Researcher: The target is the bacterial DNA sulfur modification protein DndE.

Target sequence: MFSQIKTSSKNREIVSELTRKFNLGAENIIARIAIGYSLQSRKKFDPLDIKDSGGKEYSRSVLFGNYYPIYEFLVCTHYQIKNNDKDLPRYFKMHLDHGLEIIYEDIIDNPNLIGFDYLFDKIERGLSQIC

Starting binder sequence: LEEEIIGYSLQVSLYIAAAEPGLTRYGRLKIKALEKLKKLFDIVMKEMGYSEEERKSVAEISEKIIEKIENILQ

Predicted starting complex, target first:
């Protein structure tokens, strides 16, 4: 069971900026959204490609709180691994970095979609797909 | 089913976020969709060999999220 992960150096600033723009109150909220965003893209990453872990450090408990079992399940399903896989924290790190970059690019491409409007649009699109 | 639940990963994360302060204005959250996701989690977790205790833990988290969202919709 891992204890912490670190973002890339670039994403230290990105997570802070996104938390402020969305008025979410805490960085762990945008970080959780970022991981989900990255997993939904279906991309798979190789832990050997990690080049930068010089950014924001998150303990497992701070990042996920009581929701960790859901995120563990999603990542393990995505990679078809067991929850004792040694690379599990590296998968979380890579999906966090990727998700932050995706959201940041969305903001650059759509500067008028800030805060709740952005989140609301994503919720409505997803609900149509489930329902 | 495994591909289907990964496709909902963003929605799962947004529902989790909506249960936190700062997202309480999303009054159109769909409890029906959360119930469907809860059932889907259990099916896929069982297929992947998760224990009953692990599946119960996820089910309880899902129920707490639903509860929080119901309170927001009041």
């Amino acid at each position: 069971m891992f204890s912490q992960i670190k973002t890339s150096s670039k994403n230290r600033e990105i997570v802070s900026e996104l938390t402020r723009k969305f008025n979410l109150g805490a960085e762990n909220i945008i970080a959780r959204i970022a991981i989900g965003y990255s997993l939904q893209s279906r991309k798979k990453f190789d832990p050997l490609d990690i080049k930068d872990s010089g950014g924001k450090e998150y303990s497992r408990s701070v990042l996920f709180g009581n929701y960790y079992p859901i995120y563990e399940f999603l990542v393990c399903t995505h990679y078809q691994i067991k929850n004792n896989d040694k690379d599990l924290p590296r998968y979380f790190k890579m999906h966090l970095d990727h998700g932050l970059e995706i959201i940041y690019e969305d903001i650059i491409d759509n500067p008028n979609l800030i805060g709740f409007d952005y989140l609301f649009d994503k919720i409505e699109r997803g609900l149509s797909q489930i329902c | 089913l495994e591909e289907e639940i990964i496709g909902y990963s963003l929605q799962v994360s947004l529902y989790i976020a909506a249960a936190e302060p700062g997202l309480t204005r999303y009054g159109r959250l769909k409890i029906k969709a959360l119930e469907k996701l809860k059932k889907l989690f259990d099916i896929v977790m069982k297929e992947m060999g998760y224990s009953e205790e692990e599946r119960k833990s996820v089910a309880e988290i899902s129920e707490k999220i639903i509860e929080k969202i119901e309170n927001i919709l009041q």

Modeller: All structures and binding effects here are computed predictions, not measurements.

Researcher: Is the binder variant with p.Gly7Tyr and p.Glu20Gln predicted to bind worse or better than the start, our first reference?

Modeller: Worse. Binder Gly7 grazes target Gln40 and Arg42, while binder Glu20 makes a salt bridge with target Arg32 and a hydrogen bond to Tyr67. Added bulk or lost charge could be responsible, but the variant cannot be placed reliably.

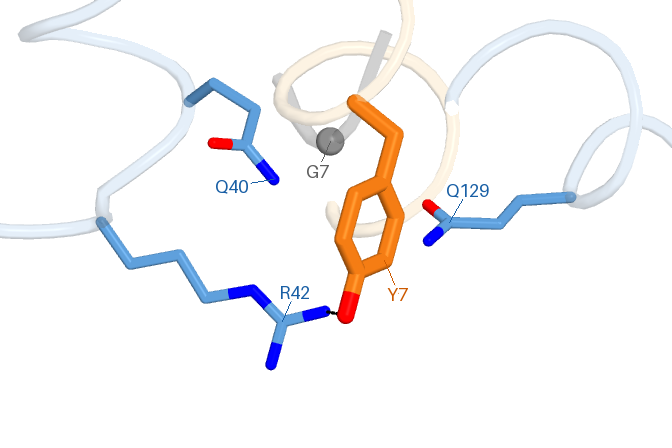
Binder p.Gly7Tyr near target Gln40, Arg42 and Gln129, with the old residue gray, the new one orange and the target's residues blue. Here and below, any dashes link polar atoms that lie close in one sampled model; the text follows the consensus of the predictions, so the two can differ.

Researcher: Where does p.Gln11Tyr with p.Ser62Phe land relative to the reference?

Modeller: Far above it in predicted binding, so this becomes the reference. Both old residues only brush the target. Binder Tyr11 now hydrogen-bonds to target Gln40 and Gln129 and lies against Gly126 and Ile130, while binder Phe62 rests on target Ile70. Either ring may help by burying more surface.

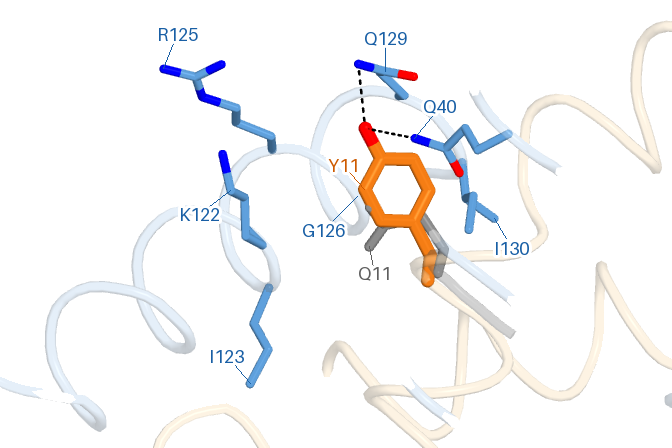
Binder p.Gln11Tyr with target Gln40, Gly126, Gln129 and Ile130.

Researcher: Suppose someone swaps in p.Ile5Val and p.Ile16Lys. Would that be an upgrade?

Modeller: No, a large predicted downgrade. In the reference, binder Ile5 meets target Phe73, and binder Ile16 sits against target Tyr67, Ile70 and Tyr71. The variant has no trustworthy pose, though placing a charge in that hydrophobic patch is plausibly costly.

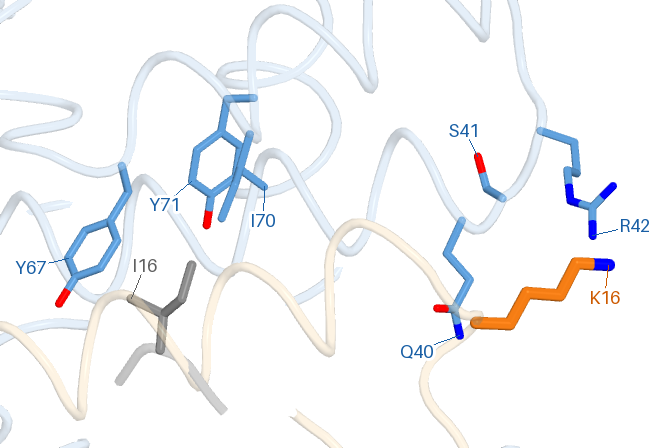
Binder p.Ile16Lys, overlaid on the reference pose, with target Tyr67, Ile70 and Tyr71.

Researcher: Would p.Tyr11Gln with p.Pro21Leu count as affinity-maturing?

Modeller: Yes, predicted affinity improves, and both carry forward. The restored binder Gln11 gives up tyrosine's hydrogen bonds for one to the backbone of target Lys122. Binder Leu21 skims target Leu24, Ile29 and Phe116, where proline has no lasting contact, and binder Arg25 gains target Phe120. Leucine may suit the end of the first helix better, but its effect is not isolated.

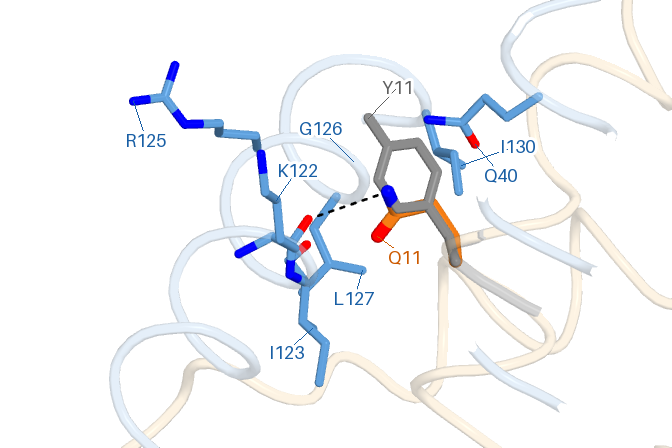
Binder p.Tyr11Gln with target Gln40, Lys122 and Gly126.

Researcher: Rate p.Ile16Lys with p.Ala17Ser: helps, hurts, or neutral?

Modeller: It hurts predicted binding badly. Binder Ile16 normally contacts target Tyr67 and Tyr71, and binder Ala17 contacts target Ile33. The new contacts are uncertain, but both replacements put polar groups where nonpolar packing seems preferred.

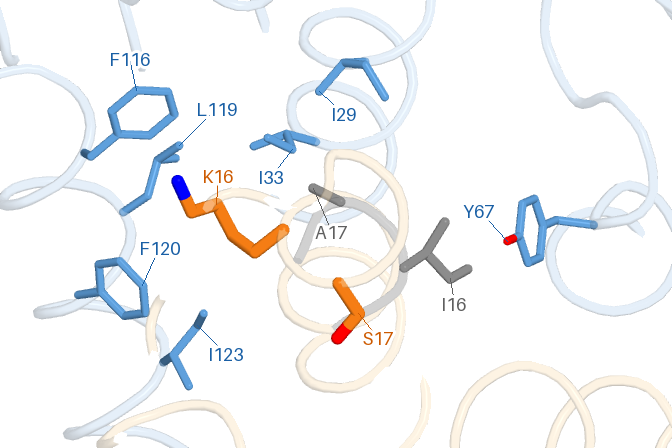
Binder p.Ile16Lys and p.Ala17Ser, overlaid on the reference pose, with target Ile29, Ile33 and Tyr67.

Researcher: Do p.Val12Glu and p.Phe41Trp make a better or a worse binder?

Modeller: A much worse one, as modelled. Binder Trp41 keeps phenylalanine's partners, target Ile70, Phe73 and Leu74. Binder Val12 grazes target Ile70, and glutamate grazes both that and Leu74. A carboxylate beside these greasy residues may be unfavorable, or the larger ring may fit poorly.

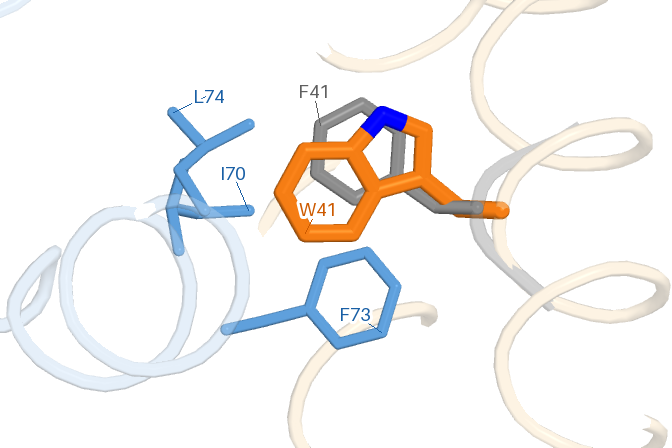
Binder p.Phe41Trp with target Ile70, Phe73 and Leu74.

Researcher: Is the variant with p.Leu10Gln and p.Leu37Asp worse at binding than the reference, or better?

Modeller: Far worse, by prediction. Binder position 10 stays against target Tyr37 and Gln40 but loses its backbone hydrogen bond with target Gly36. Binder Asp37 gives up leucine's contact with target Ile130. Both replacements remove hydrophobic surface, which probably contributes.

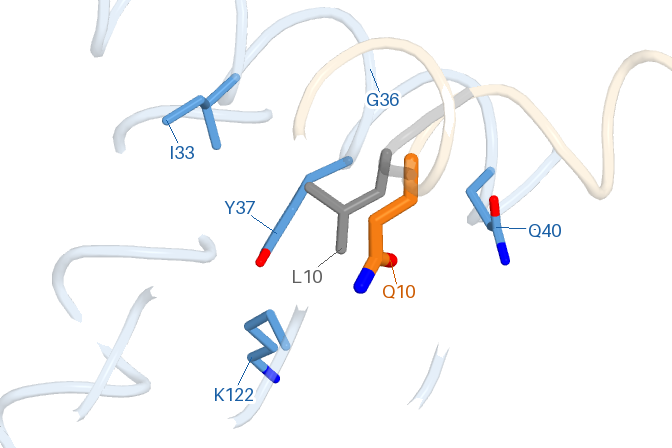
Binder p.Leu10Gln with target Gly36, Tyr37 and Gln40.

Researcher: Where does p.Tyr8Arg with p.Ile16Lys land?

Modeller: Far below the reference in predicted binding. Charges replace binder Tyr8, which covers target Ile130, and binder Ile16, which meets target Tyr67 and Tyr71. No dependable pose emerges. Lysine at 16 now features in three large losses, making it a suspect, although it never appears alone.

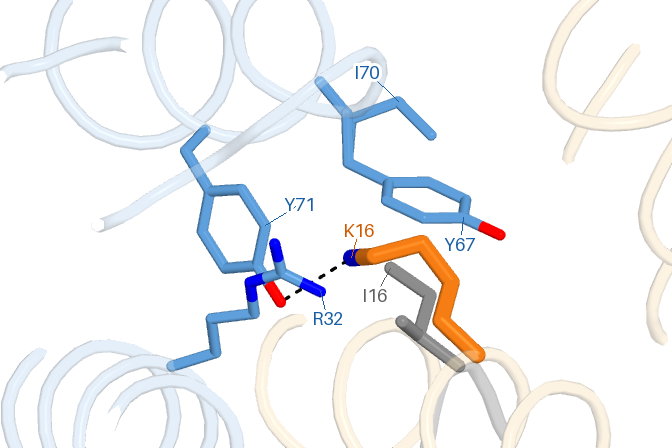
Binder p.Ile16Lys with target Arg32, Tyr67, Ile70 and Tyr71.

Researcher: Would swapping in p.Leu14Phe and p.Glu54Arg be an upgrade?

Modeller: No, the prediction is more of a wash, so the reference stays. Binder position 14 keeps target Ile123 and trades Ile33 and Lys122 for Phe116 and Leu119. Binder position 54 goes from brushing target Asn83 to a salt bridge with target Glu72. New contacts need not bring a net gain.

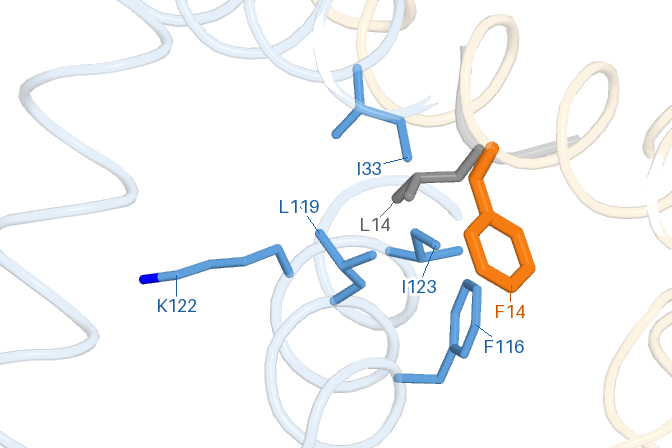
Binder p.Leu14Phe with target Ile33, Phe116, Leu119 and Ile123.

Researcher: Would p.Leu37Lys with p.Phe62Glu mature affinity?

Modeller: No, it sharply erodes predicted affinity. Binder Leu37 and Phe62 rest on target Ile130 and Ile70 respectively, and their charged successors hardly reach them. Those isoleucines appear to favor nonpolar partners, consistent with the trial placing aspartate at binder position 37.

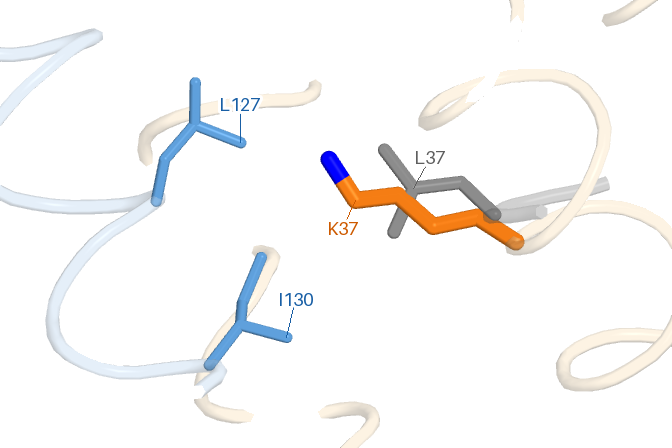
Binder p.Leu37Lys with target Leu127 and Ile130.

Researcher: Rate p.Ile5Leu with p.Lys30Ile: helps, hurts, or neutral?

Modeller: It helps predicted binding greatly, and both join the reference. Binder Leu5 keeps target Phe73 and adds Leu74, while binder Ile30 keeps target Leu127 and adds Ile123. Binder Arg28 loses a salt bridge with target Glu124, but broader hydrophobic packing seems to outweigh that. The credit belongs to the pair.

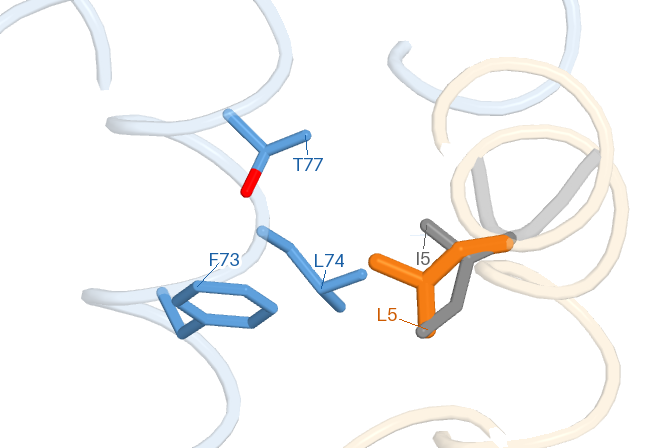
Binder p.Ile5Leu with target Phe73, Leu74 and Thr77.

Researcher: Do p.Val12Tyr and p.Leu14Tyr turn this into a better or a worse binder?

Modeller: A worse one, as predicted. Binder Tyr12 presses on target Ile70 and Leu74, where valine makes little contact, and binder Tyr14 adds target Leu119 to leucine's partners. However, binder Leu10 loses its backbone hydrogen bond with target Gly36, so the rings may shift how the helix sits.

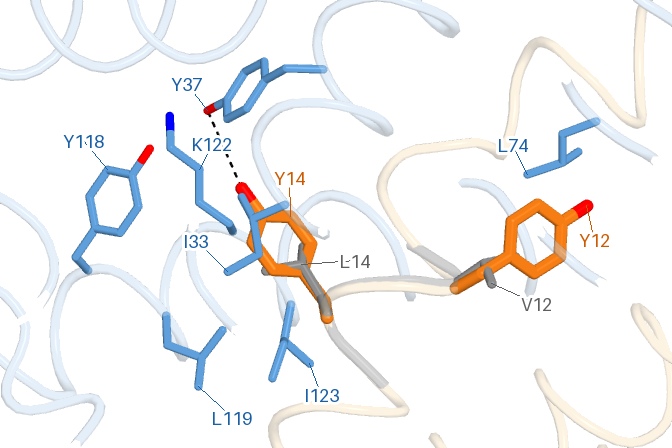
Binder p.Val12Tyr and p.Leu14Tyr with target Ile33, Leu74, Leu119 and Ile123.

Researcher: Is the variant with p.Ser13Trp and p.Val58Tyr worse at binding than the reference, or better?

Modeller: Worse, in the prediction. Binder Ser13 hydrogen-bonds to target Tyr71 and the backbone of Arg32. Tryptophan loses both bonds while reaching target Ile35, Gly36 and Phe64. Binder Tyr58 keeps valine's partner, target Pro69, bonds to its backbone and adds Phe73. The extra packing may not repay the loss of serine's polar fit.

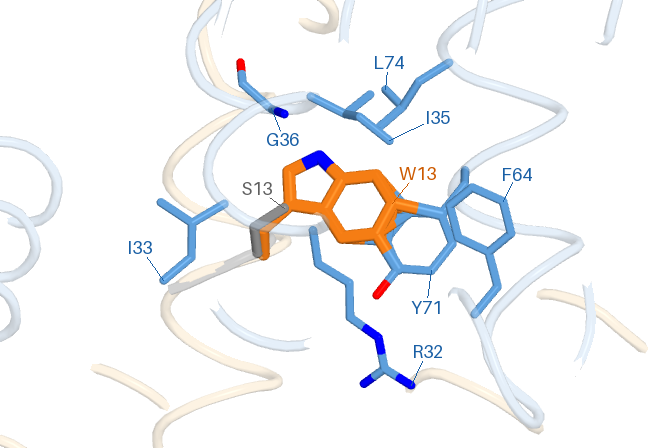
Binder p.Ser13Trp with target Arg32, Ile35, Phe64 and Tyr71.

Researcher: Where does p.Ile16Arg with p.Tyr50Phe land relative to the reference?

Modeller: Below it in predicted binding. Binder Arg16 keeps target Tyr67 and bonds to the backbone of Phe64, but loses Tyr71 and approaches the positive target Arg32. Binder Phe50 retains target Phe73 and adds Cys76. Charge repulsion is a plausible cause that also fits the lysine variants at 16.

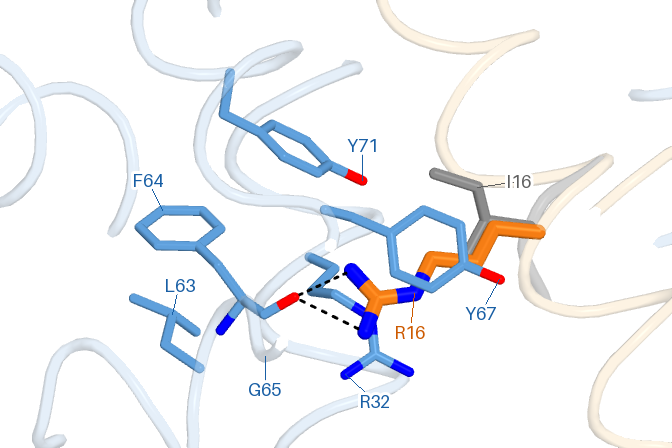
Binder p.Ile16Arg with target Arg32, Phe64, Tyr67 and Tyr71.

Researcher: Suppose p.Glu2Asp and p.Tyr15Pro go in. Is that an upgrade?

Modeller: No, a predicted downgrade. Binder Glu2 lies on target Thr77 and hydrogen-bonds to Gln80, which the shorter aspartate scarcely reaches. Binder Pro15 loses tyrosine's contact with target Leu127 and, lacking a backbone hydrogen bond donor, may distort the helix.

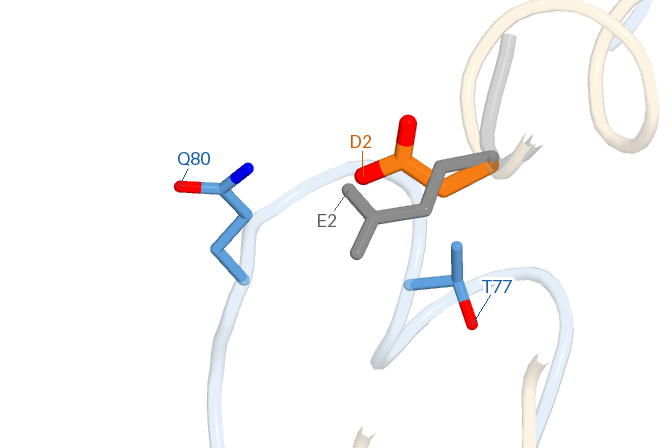
Binder p.Glu2Asp with target Thr77 and Gln80.

Researcher: Would p.Leu10Phe with p.Ala59Ser be considered affinity-maturing?

Modeller: No, predicted affinity stays flat, and neither is kept. Binder Phe10 preserves leucine's backbone hydrogen bond with target Gly36 and its packing against Tyr37 and Gln40, adding Ile33 and Lys122. Binder position 59 has no persistent target contact either way. The ring seems to be tolerated.

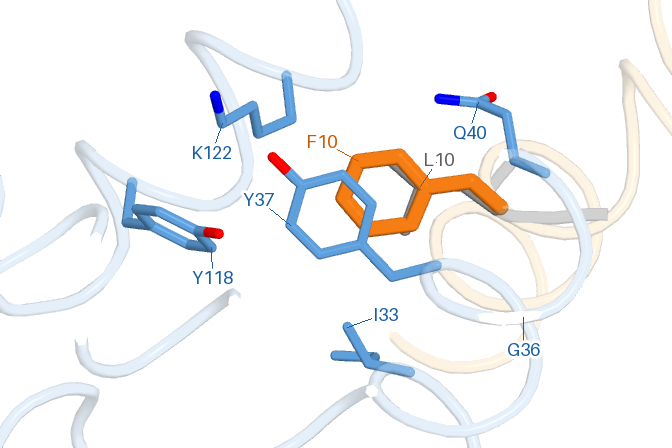
Binder p.Leu10Phe with target Ile33, Gly36, Tyr37, Gln40 and Lys122.

Researcher: Rate p.Glu20Ile with p.Ile30Leu: helps, hurts, or neutral?

Modeller: It hurts predicted binding. Binder Ile20 cannot make glutamate's hydrogen bond to target Tyr67 and only skims the surface. Binder Leu30 holds target Leu127 but loses Ile123. Either the missing polar group or the altered branching could matter.

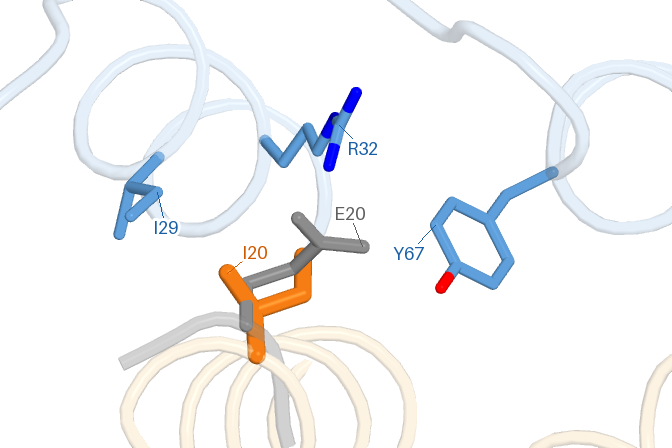
Binder p.Glu20Ile with target Ile29, Arg32 and Tyr67.

Researcher: Do p.Val12Leu and p.Leu14Gln make a better or a worse binder?

Modeller: A worse one, as modelled. Binder Leu12 meets target Ile70 more fully than valine does. Binder Gln14 keeps target Lys122 and Ile123 but trades Ile33 for Leu119. An amide may suit that largely hydrophobic site poorly, or position 12 may need to stay small.

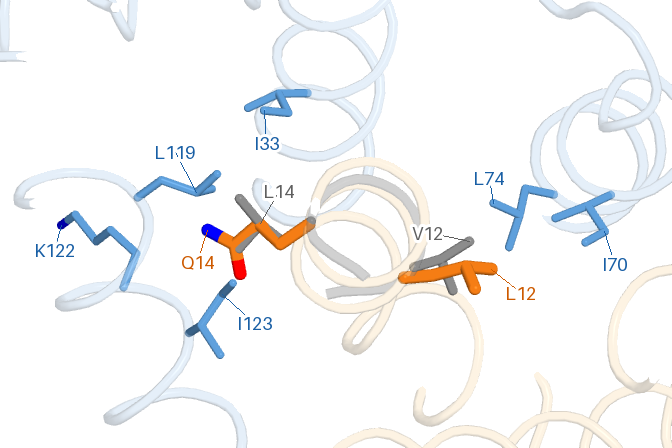
Binder p.Val12Leu and p.Leu14Gln with target Ile33, Ile70, Leu119 and Ile123.

Researcher: Which design ranks best overall?

Modeller: The one carrying p.Ile5Leu, p.Pro21Leu, p.Lys30Ile and p.Ser62Phe. Its predicted binding is far better than the start's, and its interface is modelled with confidence.

Its sequence: LEEELIGYSLQVSLYIAAAELGLTRYGRLIIKALEKLKKLFDIVMKEMGYSEEERKSVAEIFEKIIEKIENILQ

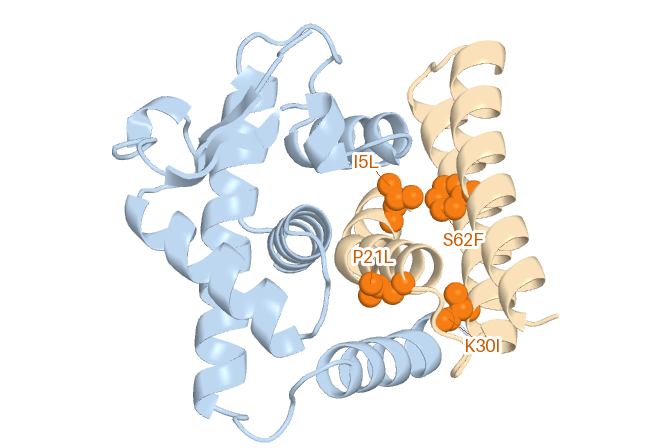
The final complex, with the target pale blue, the binder pale orange and side chains differing from the start as orange spheres.

Researcher: What does this target want from a binder?

Modeller: The predictions favor a largely hydrophobic first helix at the heart of the interface. Binder Leu5 and Ile6 cover the target stretch from Phe73 to His78, and binder Ile16 meets target Tyr67 and Tyr71. Binder Leu10 lies on target Tyr37, and binder Leu14 on target Ile33 and Ile123, with phenylalanine apparently tolerated at both. Binder Leu21 reaches target Leu24 and Ile29. From the other helices, binder Ile30 and Leu37 cover target Ile123, Leu127 and Ile130, while binder Phe41 and Phe62 share target Ile70.

They also favor keeping a few hydrogen bonds: binder Glu2 to target Gln80, binder Ser13 to target Tyr71 and the Arg32 backbone, and binder Glu20 to target Tyr67. On the binder, they disfavor positive charge at 16, either charge at 37, glutamine at 10 or 14, larger residues at 12 or 13, and proline within the first helix. Because the replacements come in pairs, each single-position preference remains an inference.